# Design review: a nanobody against citrate lyase acyl carrier protein

Target, citrate lyase acyl carrier protein from Treponema denticola: MQIKREAVCGTLQSNDCLVRIVPSEKLELDLKSSVLNEFGAQIKKTVQEVLDEFEVKNAKLFIEDKGALDCTIKARVETALRRANEK

Starting nanobody (VHH): EVQLVESGGGLVQPGGSLRLSCAASGFTDDVFRASWVRQAPGKGLEWIGRIGISGRIRYNPSLQSLVTISRDNSKNTLYLQMNSLRAEDTATYYCARLGFSGNLLREYWGQGTTVTVSS

This is the structural model for those sequences.
């Protein structure tokens, strides 16, 4: 998937996450989570699986999680990716 | 400290075979996406193949009959088997791995190992 523009999905409310994507020369991601100590490994795995599924290569992502379920994190990242790929 | 170290390069005769290794340390992930890439002298980077998180492997179609990628998660090691080597396979071979260091996900590269195919 080619990242063409900046995009955002989600919120910083409880049980949600905010995802921002910008085009970049490399794939990078900065992760913040209010539950990182408890669920950090699971969150990191979920994010990597989505990026691998969509074959993301040239993007910088910022994710701030406020205790979202894995399915919510996946959905927000997917939506942000699709928005960033749109013309 | 994250580190990727390629090994197994050297001089090999045309038609020969060679297995390259990429040992990783310092990553917090036990399952990883990784790639092999090569650069011939005076040329650009050429993608060889990738193994994804799920274990799915994708190859450059022009190379897929000559190479096999494998991963040993228990040893944190990625392998590249190359067969029927030709002079045009002379290159520096790099491994690259996507992984978290703390809360930052980045692609890390090794220093490369040089393969020379010559009589």

The site on the target comprised a strand running from L27 to L31, a helical face carrying K44, Q48 and D52, and the following loop around E55. The nanobody's CDR3 paired with the strand through backbone hydrogen bonds and reached across to the helix. CDR1 met the helix, and CDR2 both helix and loop.

All structures and binding outcomes here were computed, and none was measured. Numbering is sequential along each chain, not by an antibody scheme. Every step mutated the template, meaning the best binder so far, and was judged against it.

## Step 1: V31D/F100W

In CDR1, V31 had no steady contact, while F100 in CDR3 lay against target L29, L31, K44 and Q48. Applied to the template, V31D/F100W was predicted to be binding-neutral and was not kept. D31 found no steady partner either, and W100 covered the same residues, so the larger ring apparently added little.

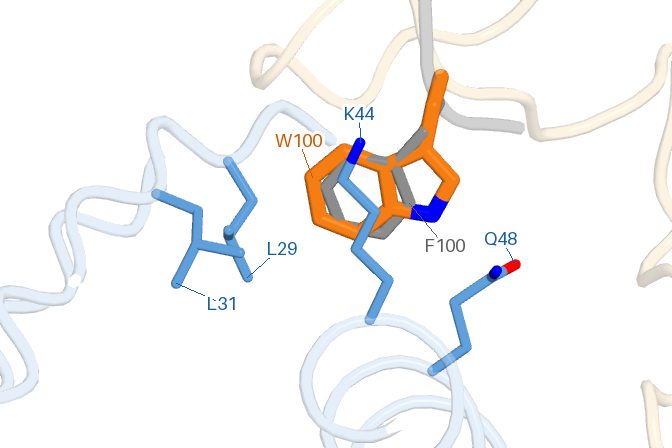
F100W beside target L29, L31, K44 and Q48, with the old side chain gray, the new one orange and target residues blue. Each close-up shows one of several predicted models, with close polar atoms joined by dashes; only those that persist from model to model count as bonds in the text.

## Step 2: D29S/F100I

D29 in CDR1 hydrogen-bonded to target Q48, and F100 spanned strand and helix. The prediction for D29S/F100I was severe impairment, and the template stood. The variant could not be placed reliably. Losing the aromatic ring may have loosened the interface, but that effect was inseparable from D29S.

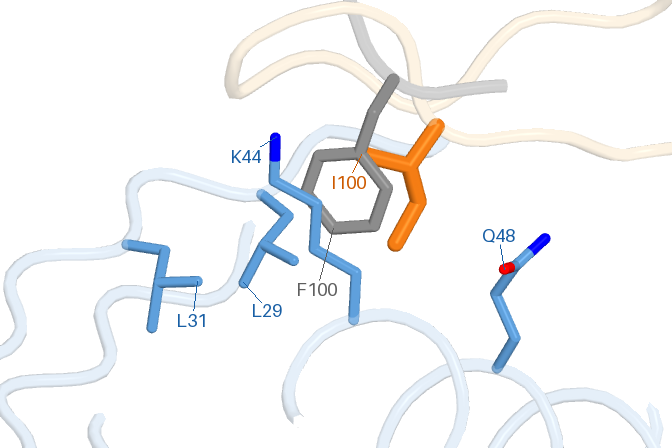
F100I with target L29, L31, K44 and Q48.

## Step 3: N103D/L104Y

In CDR3, N103 paired backbones with target L31, and L104 rested on target D30. N103D/L104Y was expected to make binding neither stronger nor weaker, and was set aside. D103 kept the pairing and added a salt bridge to target K44. Y104 lay along target E28, L29 and D30, hydrogen-bonding to the first. Binder D29 and R106 lost their bonds to target Q48 and E28, perhaps cancelling these gains.

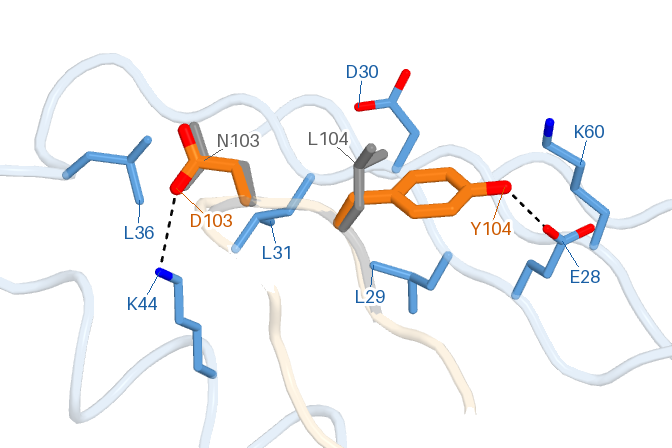
N103D/L104Y with target E28, L29, D30, L31 and K44.

## Step 4: F100W

The binder was changed by F100W alone, at the ring touching target L29, L31, K44 and Q48. No net effect on predicted binding followed, so phenylalanine stayed. The indole kept those neighbors and hydrogen-bonded to target Q48. Binder D29 and L105 lost contact with that glutamine, suggesting an even trade.

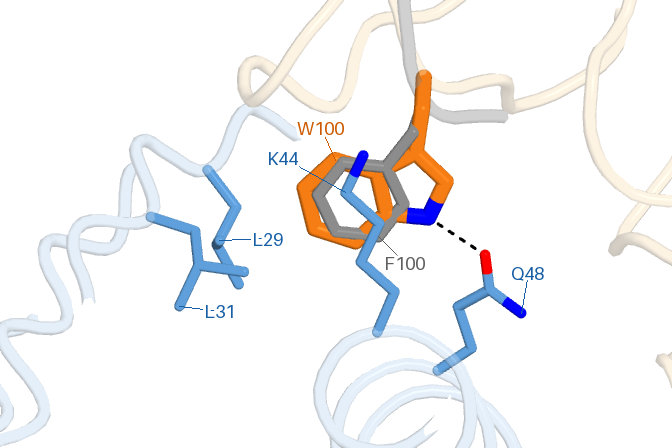
F100W amid target L29, L31, K44 and Q48.

## Step 5: R33W/R106K

R33 in CDR1 formed a salt bridge with target D52, as R106 in CDR3 did with target E28. In the model, R33W/R106K probably disfavored binding, and it was not adopted. W33 packed against target L27, L51 and D52, but K106 only grazed target L27 and E28. The shorter lysine's lost salt bridge may have outweighed the new packing.

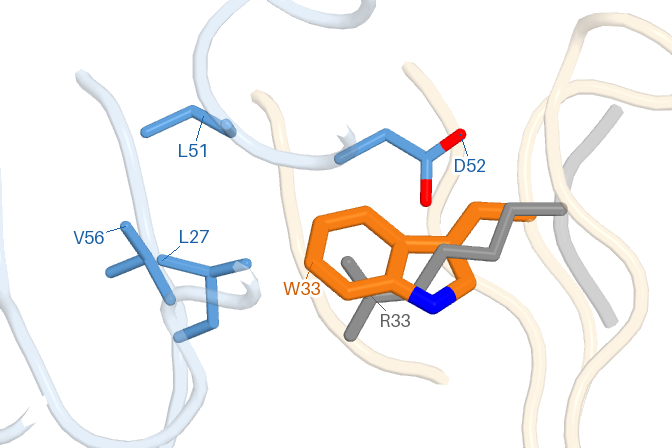
R33W with target L27, L51, D52 and V56.

## Step 6: N103V/R106D

N103 and R106 held the target strand at L31 and E28, respectively. The computed verdict on N103V/R106D was a large impairment, leaving the template unchanged. No dependable binding mode emerged. An aspartate facing target E28 could be repelled, and branched valine could distort the loop, but neither was tested alone.

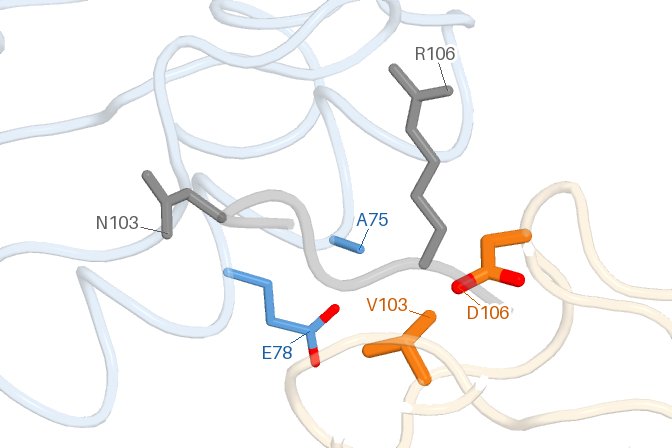
N103V/R106D, with the template overlaid on the variant and target A75 and E78 drawn.

## Step 7: F32Y/L104I

F32 in CDR1 had no steady partner, and L104 leaned on target D30. There was reason to expect stronger binding from F32Y/L104I, and it became the template. Y32 only brushed target Q48, while I104 packed against target E28. Binder R106 also settled against that glutamate, and N103 gained packing with target L31 and a hydrogen bond to target K44. Isoleucine favors extended backbones and may have seated CDR3 better, though Y32 could have contributed.

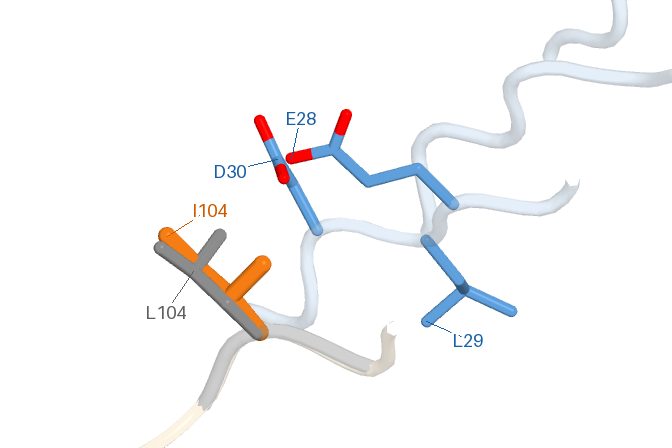
L104I with target E28, L29 and D30.

## Step 8: R33W/F100W

In this template, R33 only skimmed target L27, L51, D52 and V56, while F100 still bridged strand and helix. With R33W/F100W, predicted binding was impaired, and the pair was dropped. W33 packed against the residues arginine had skimmed, and W100 hydrogen-bonded to target Q48. Binder D29 lost its bond to that residue and R106 its packing against target E28, so accommodating the larger rings may have disturbed neighboring contacts.

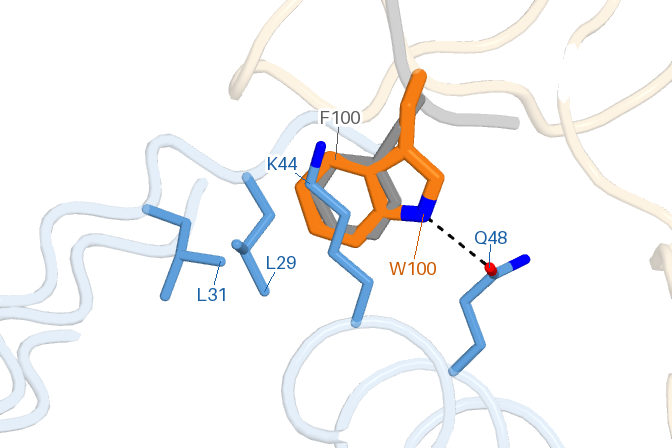
F100W and target L29, L31, K44 and Q48.

## Step 9: F100W

F100, lying against target L29, L31, K44 and Q48, was again mutated alone. Applied to this template, F100W disfavored modelled binding and was rejected. W100 kept those contacts and also reached target V47, so the contacts did not explain the decline. The same mutation had been neutral in step 4, which suggested that its effect depended on the surrounding sequence.

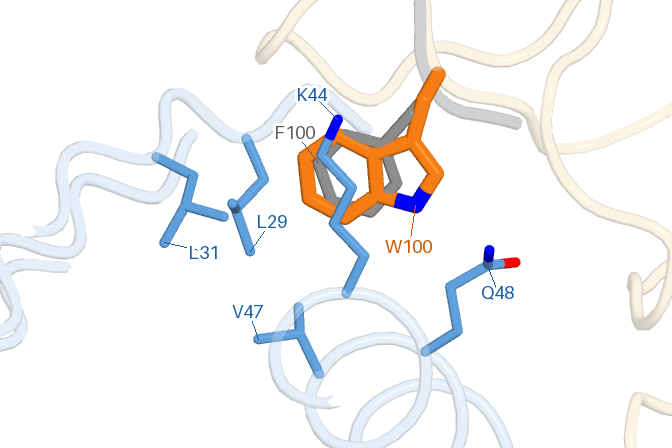
F100W with target L29, L31, K44, V47 and Q48.

## Step 10: L98V

L98, near the start of CDR3, touched target L27. The prediction for L98V was improvement, and it joined the template. V98 preserved the contact, and binder L105 now reached target L27 too. The smaller hydrophobic side chain plausibly let the loop sit closer to the strand.

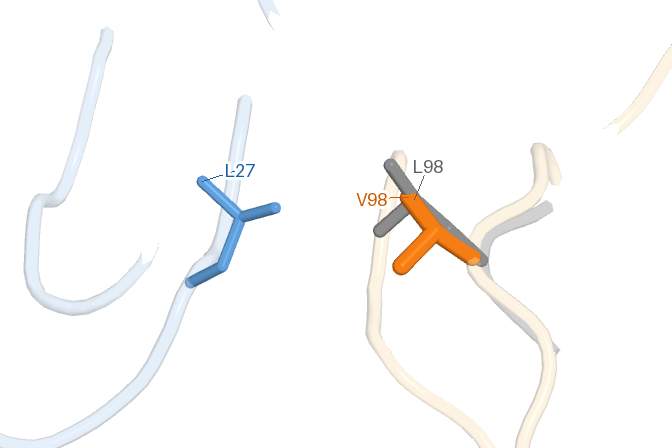
L98V with target L27.

## Step 11: V98S/F100W

V98 rested on target L27, and F100 on the patch between strand and helix. V98S/F100W was expected to weaken binding and was not retained. S98 left target L27 and only grazed Q48 on the helix, to which W100 hydrogen-bonded. Binder L105 also lost its packing with target L27. Polar serine probably covered that leucine poorly, although F100W had already carried a cost by itself.

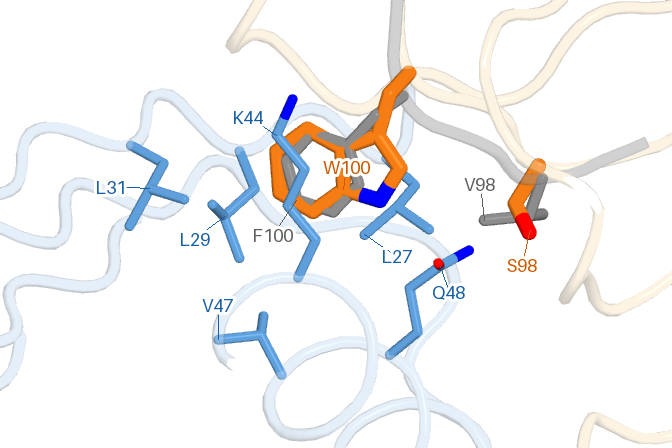
V98S/F100W with target L27, L29, L31, K44, V47 and Q48.

## Step 12: R33H/F100L

R33 now bonded to target D52 and the backbone of target V56, while F100 held its usual patch. The binder was changed by R33H/F100L, and a steep fall in predicted binding followed. The template stayed, and the variant had no trustworthy placement. Histidine lacks arginine's reach and dependable charge, and leucine lacks a flat ring, so either could have been responsible.

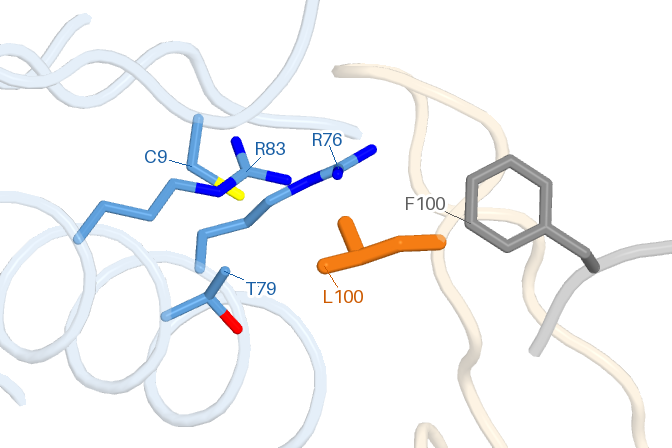
F100L, with the template overlaid on the variant and target C9, R76, T79 and R83 drawn.

## Step 13: V31D/R33W

V31 lightly touched target K45 and Q48, and R33 retained its bonds to target D52 and V56. Applied to the template, V31D/R33W favored predicted binding and was carried forward. D31 packed against target K45 and made a backbone hydrogen bond with target Q48. W33 spread over target L27, Q48, L51 and D52, and binder D29 gained a salt bridge to target K44.

A more acidic CDR1 plausibly suited the helix's lysines while the indole covered the leucines. Both mutations had appeared in other pairs without benefit, so the gain may have required their combination or the revised template.

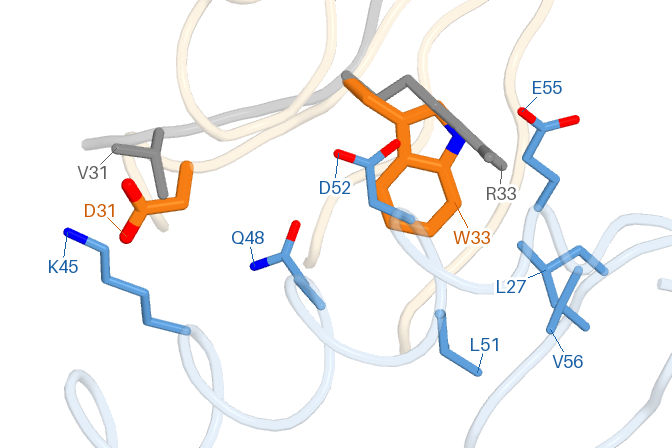
V31D/R33W with target L27, K45, Q48, L51 and D52.

## Step 14: I53S/R106K

I53 in CDR2 lay across target Q48, E49 and D52, and R106 both packed and paired charges with target E28. The computed result for I53S/R106K was impairment, so neither was kept. S53 retained only the backbone hydrogen bond with target D52, and K106 touched target E28 without a salt bridge. Lost helix packing and lost charge pairing were both plausible causes.

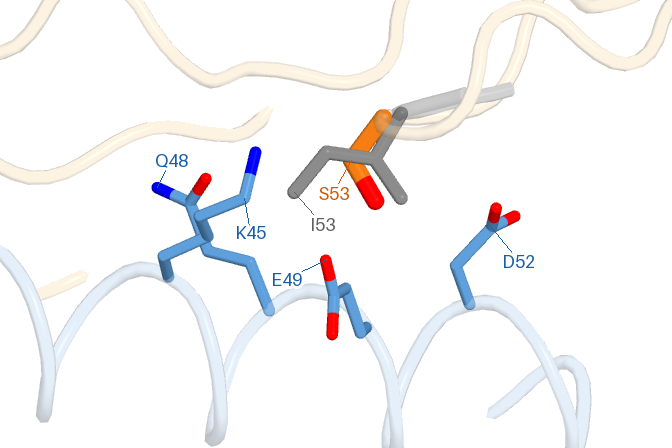
I53S with target K45, Q48, E49 and D52.

## Step 15: F100A/L105Y

F100 and L105 both packed against target L29 and Q48, and L105 also paired backbones with that leucine. There was reason to expect far weaker binding from F100A/L105Y, and it was discarded. Its position on the target was too uncertain to assign contacts. Alanine may have left a cavity, or tyrosine may have crowded the strand pairing.

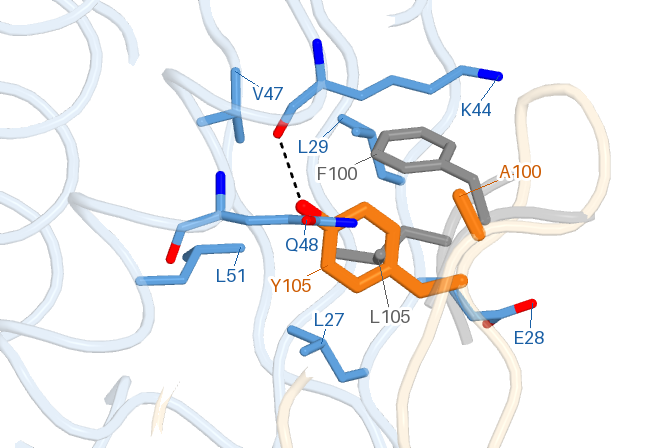
F100A/L105Y with target L27, E28, L29, K44, V47, Q48 and L51.

## Step 16: V98L/N103Y

V98 contacted target L27, and N103 bonded to target L31 and K44. The binder was changed by V98L/N103Y, and modelled binding dropped sharply, so the template remained. No convincing complex was obtained. Leucine at 98 had supported this interface in earlier templates, making the bulky tyrosine the likelier cause, though it was not isolated.

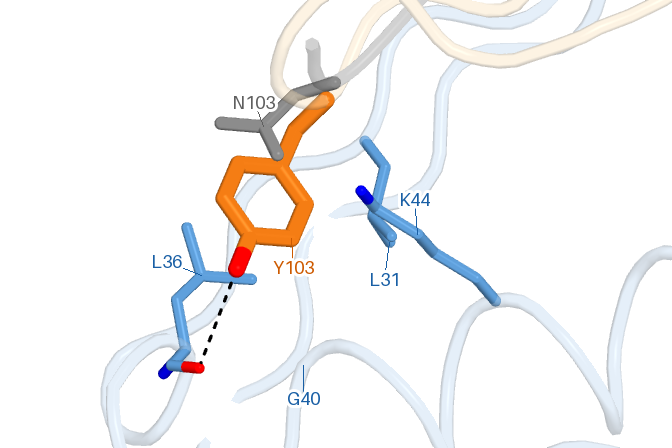
N103Y with target L31, L36, G40 and K44.

## Step 17: V98D/F100W

V98 covered target L27, and F100 sat against target L29, L31, K44 and Q48. V98D/F100W was predicted to disfavor binding and was not adopted. Both new residues hydrogen-bonded to target Q48, but D98 no longer covered target L27. Binder W33 lost packing with target Q48 and L51, and binder D29 lost its salt bridge. The added polar bonds apparently could not repay these losses.

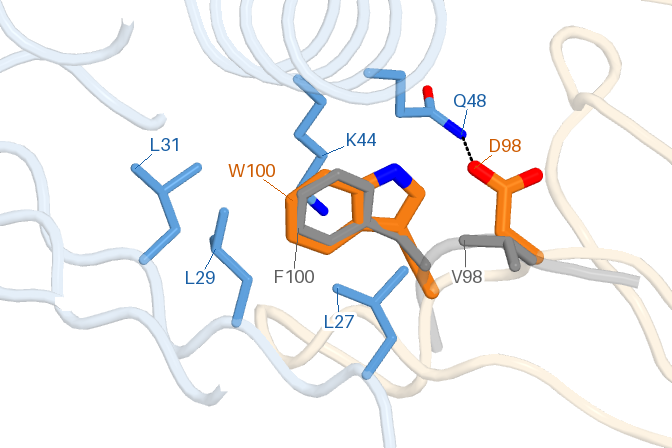
V98D/F100W with target L27, L29, L31, K44 and Q48.

## Step 18: N103D

N103 paired backbones with target L31 and hydrogen-bonded to target K44. The prediction for N103D was impairment, and asparagine stayed. D103 kept the pairing and formed a salt bridge with target K44, while binder R58 lost its bridge to target E55. With binder D29 already engaging that lysine, another carboxylate may have gained too little to offset shedding its water.

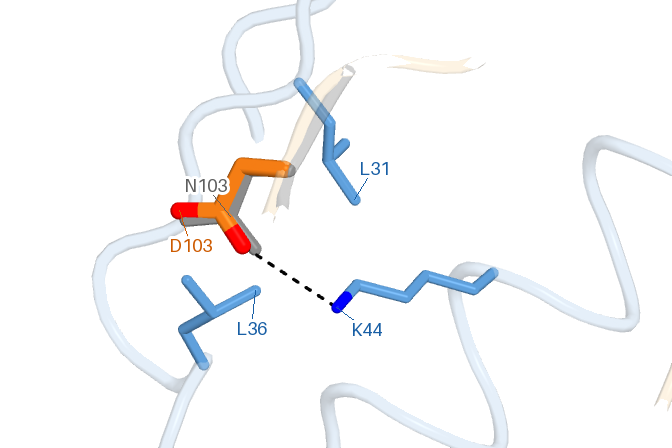
N103D with target L31, L36 and K44.

## The final design

The best design carried V31D/F32Y/R33W/L98V/L104I, from steps 7, 10 and 13. It was predicted to bind far better than the start, with a confidently modelled interface.

Final sequence: EVQLVESGGGLVQPGGSLRLSCAASGFTDDDYWASWVRQAPGKGLEWIGRIGISGRIRYNPSLQSLVTISRDNSKNTLYLQMNSLRAEDTATYYCARVGFSGNILREYWGQGTTVTVSS

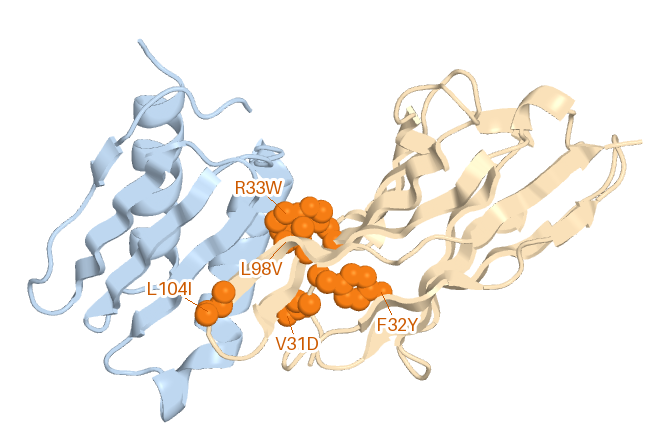
The whole final complex, with the target pale blue, the binder pale orange and side chains that differ from the start as orange spheres.

## What this target wants from a binder

The predictions favored a CDR3 laid along the target strand, with binder N103 and L105 pairing backbones with target L31 and L29. Phenylalanine suited position 100, between strand and helix. Branched hydrophobic residues did well nearby: valine at 98 against target L27 and, introduced together with Y32, isoleucine at 104 against target E28. Arginine at 106 supplied a salt bridge that lysine did not.

On the helix, the favored design set acidic binder residues 29 and 31 beside target K44 and K45, tryptophan at 33 over target L27 and L51, and isoleucine at 53 across target Q48, E49 and D52. Binder R50 and R58 paired with target D52 and E55.

The predictions argued against nonaromatic residues at 100, polar residues at 98 or 53, and replacing N103, although most of that evidence came from paired mutations. Tryptophan at 100 was neutral at best. An extra hydrogen bond to target Q48 or salt bridge to target K44 was not enough by itself to improve predicted binding.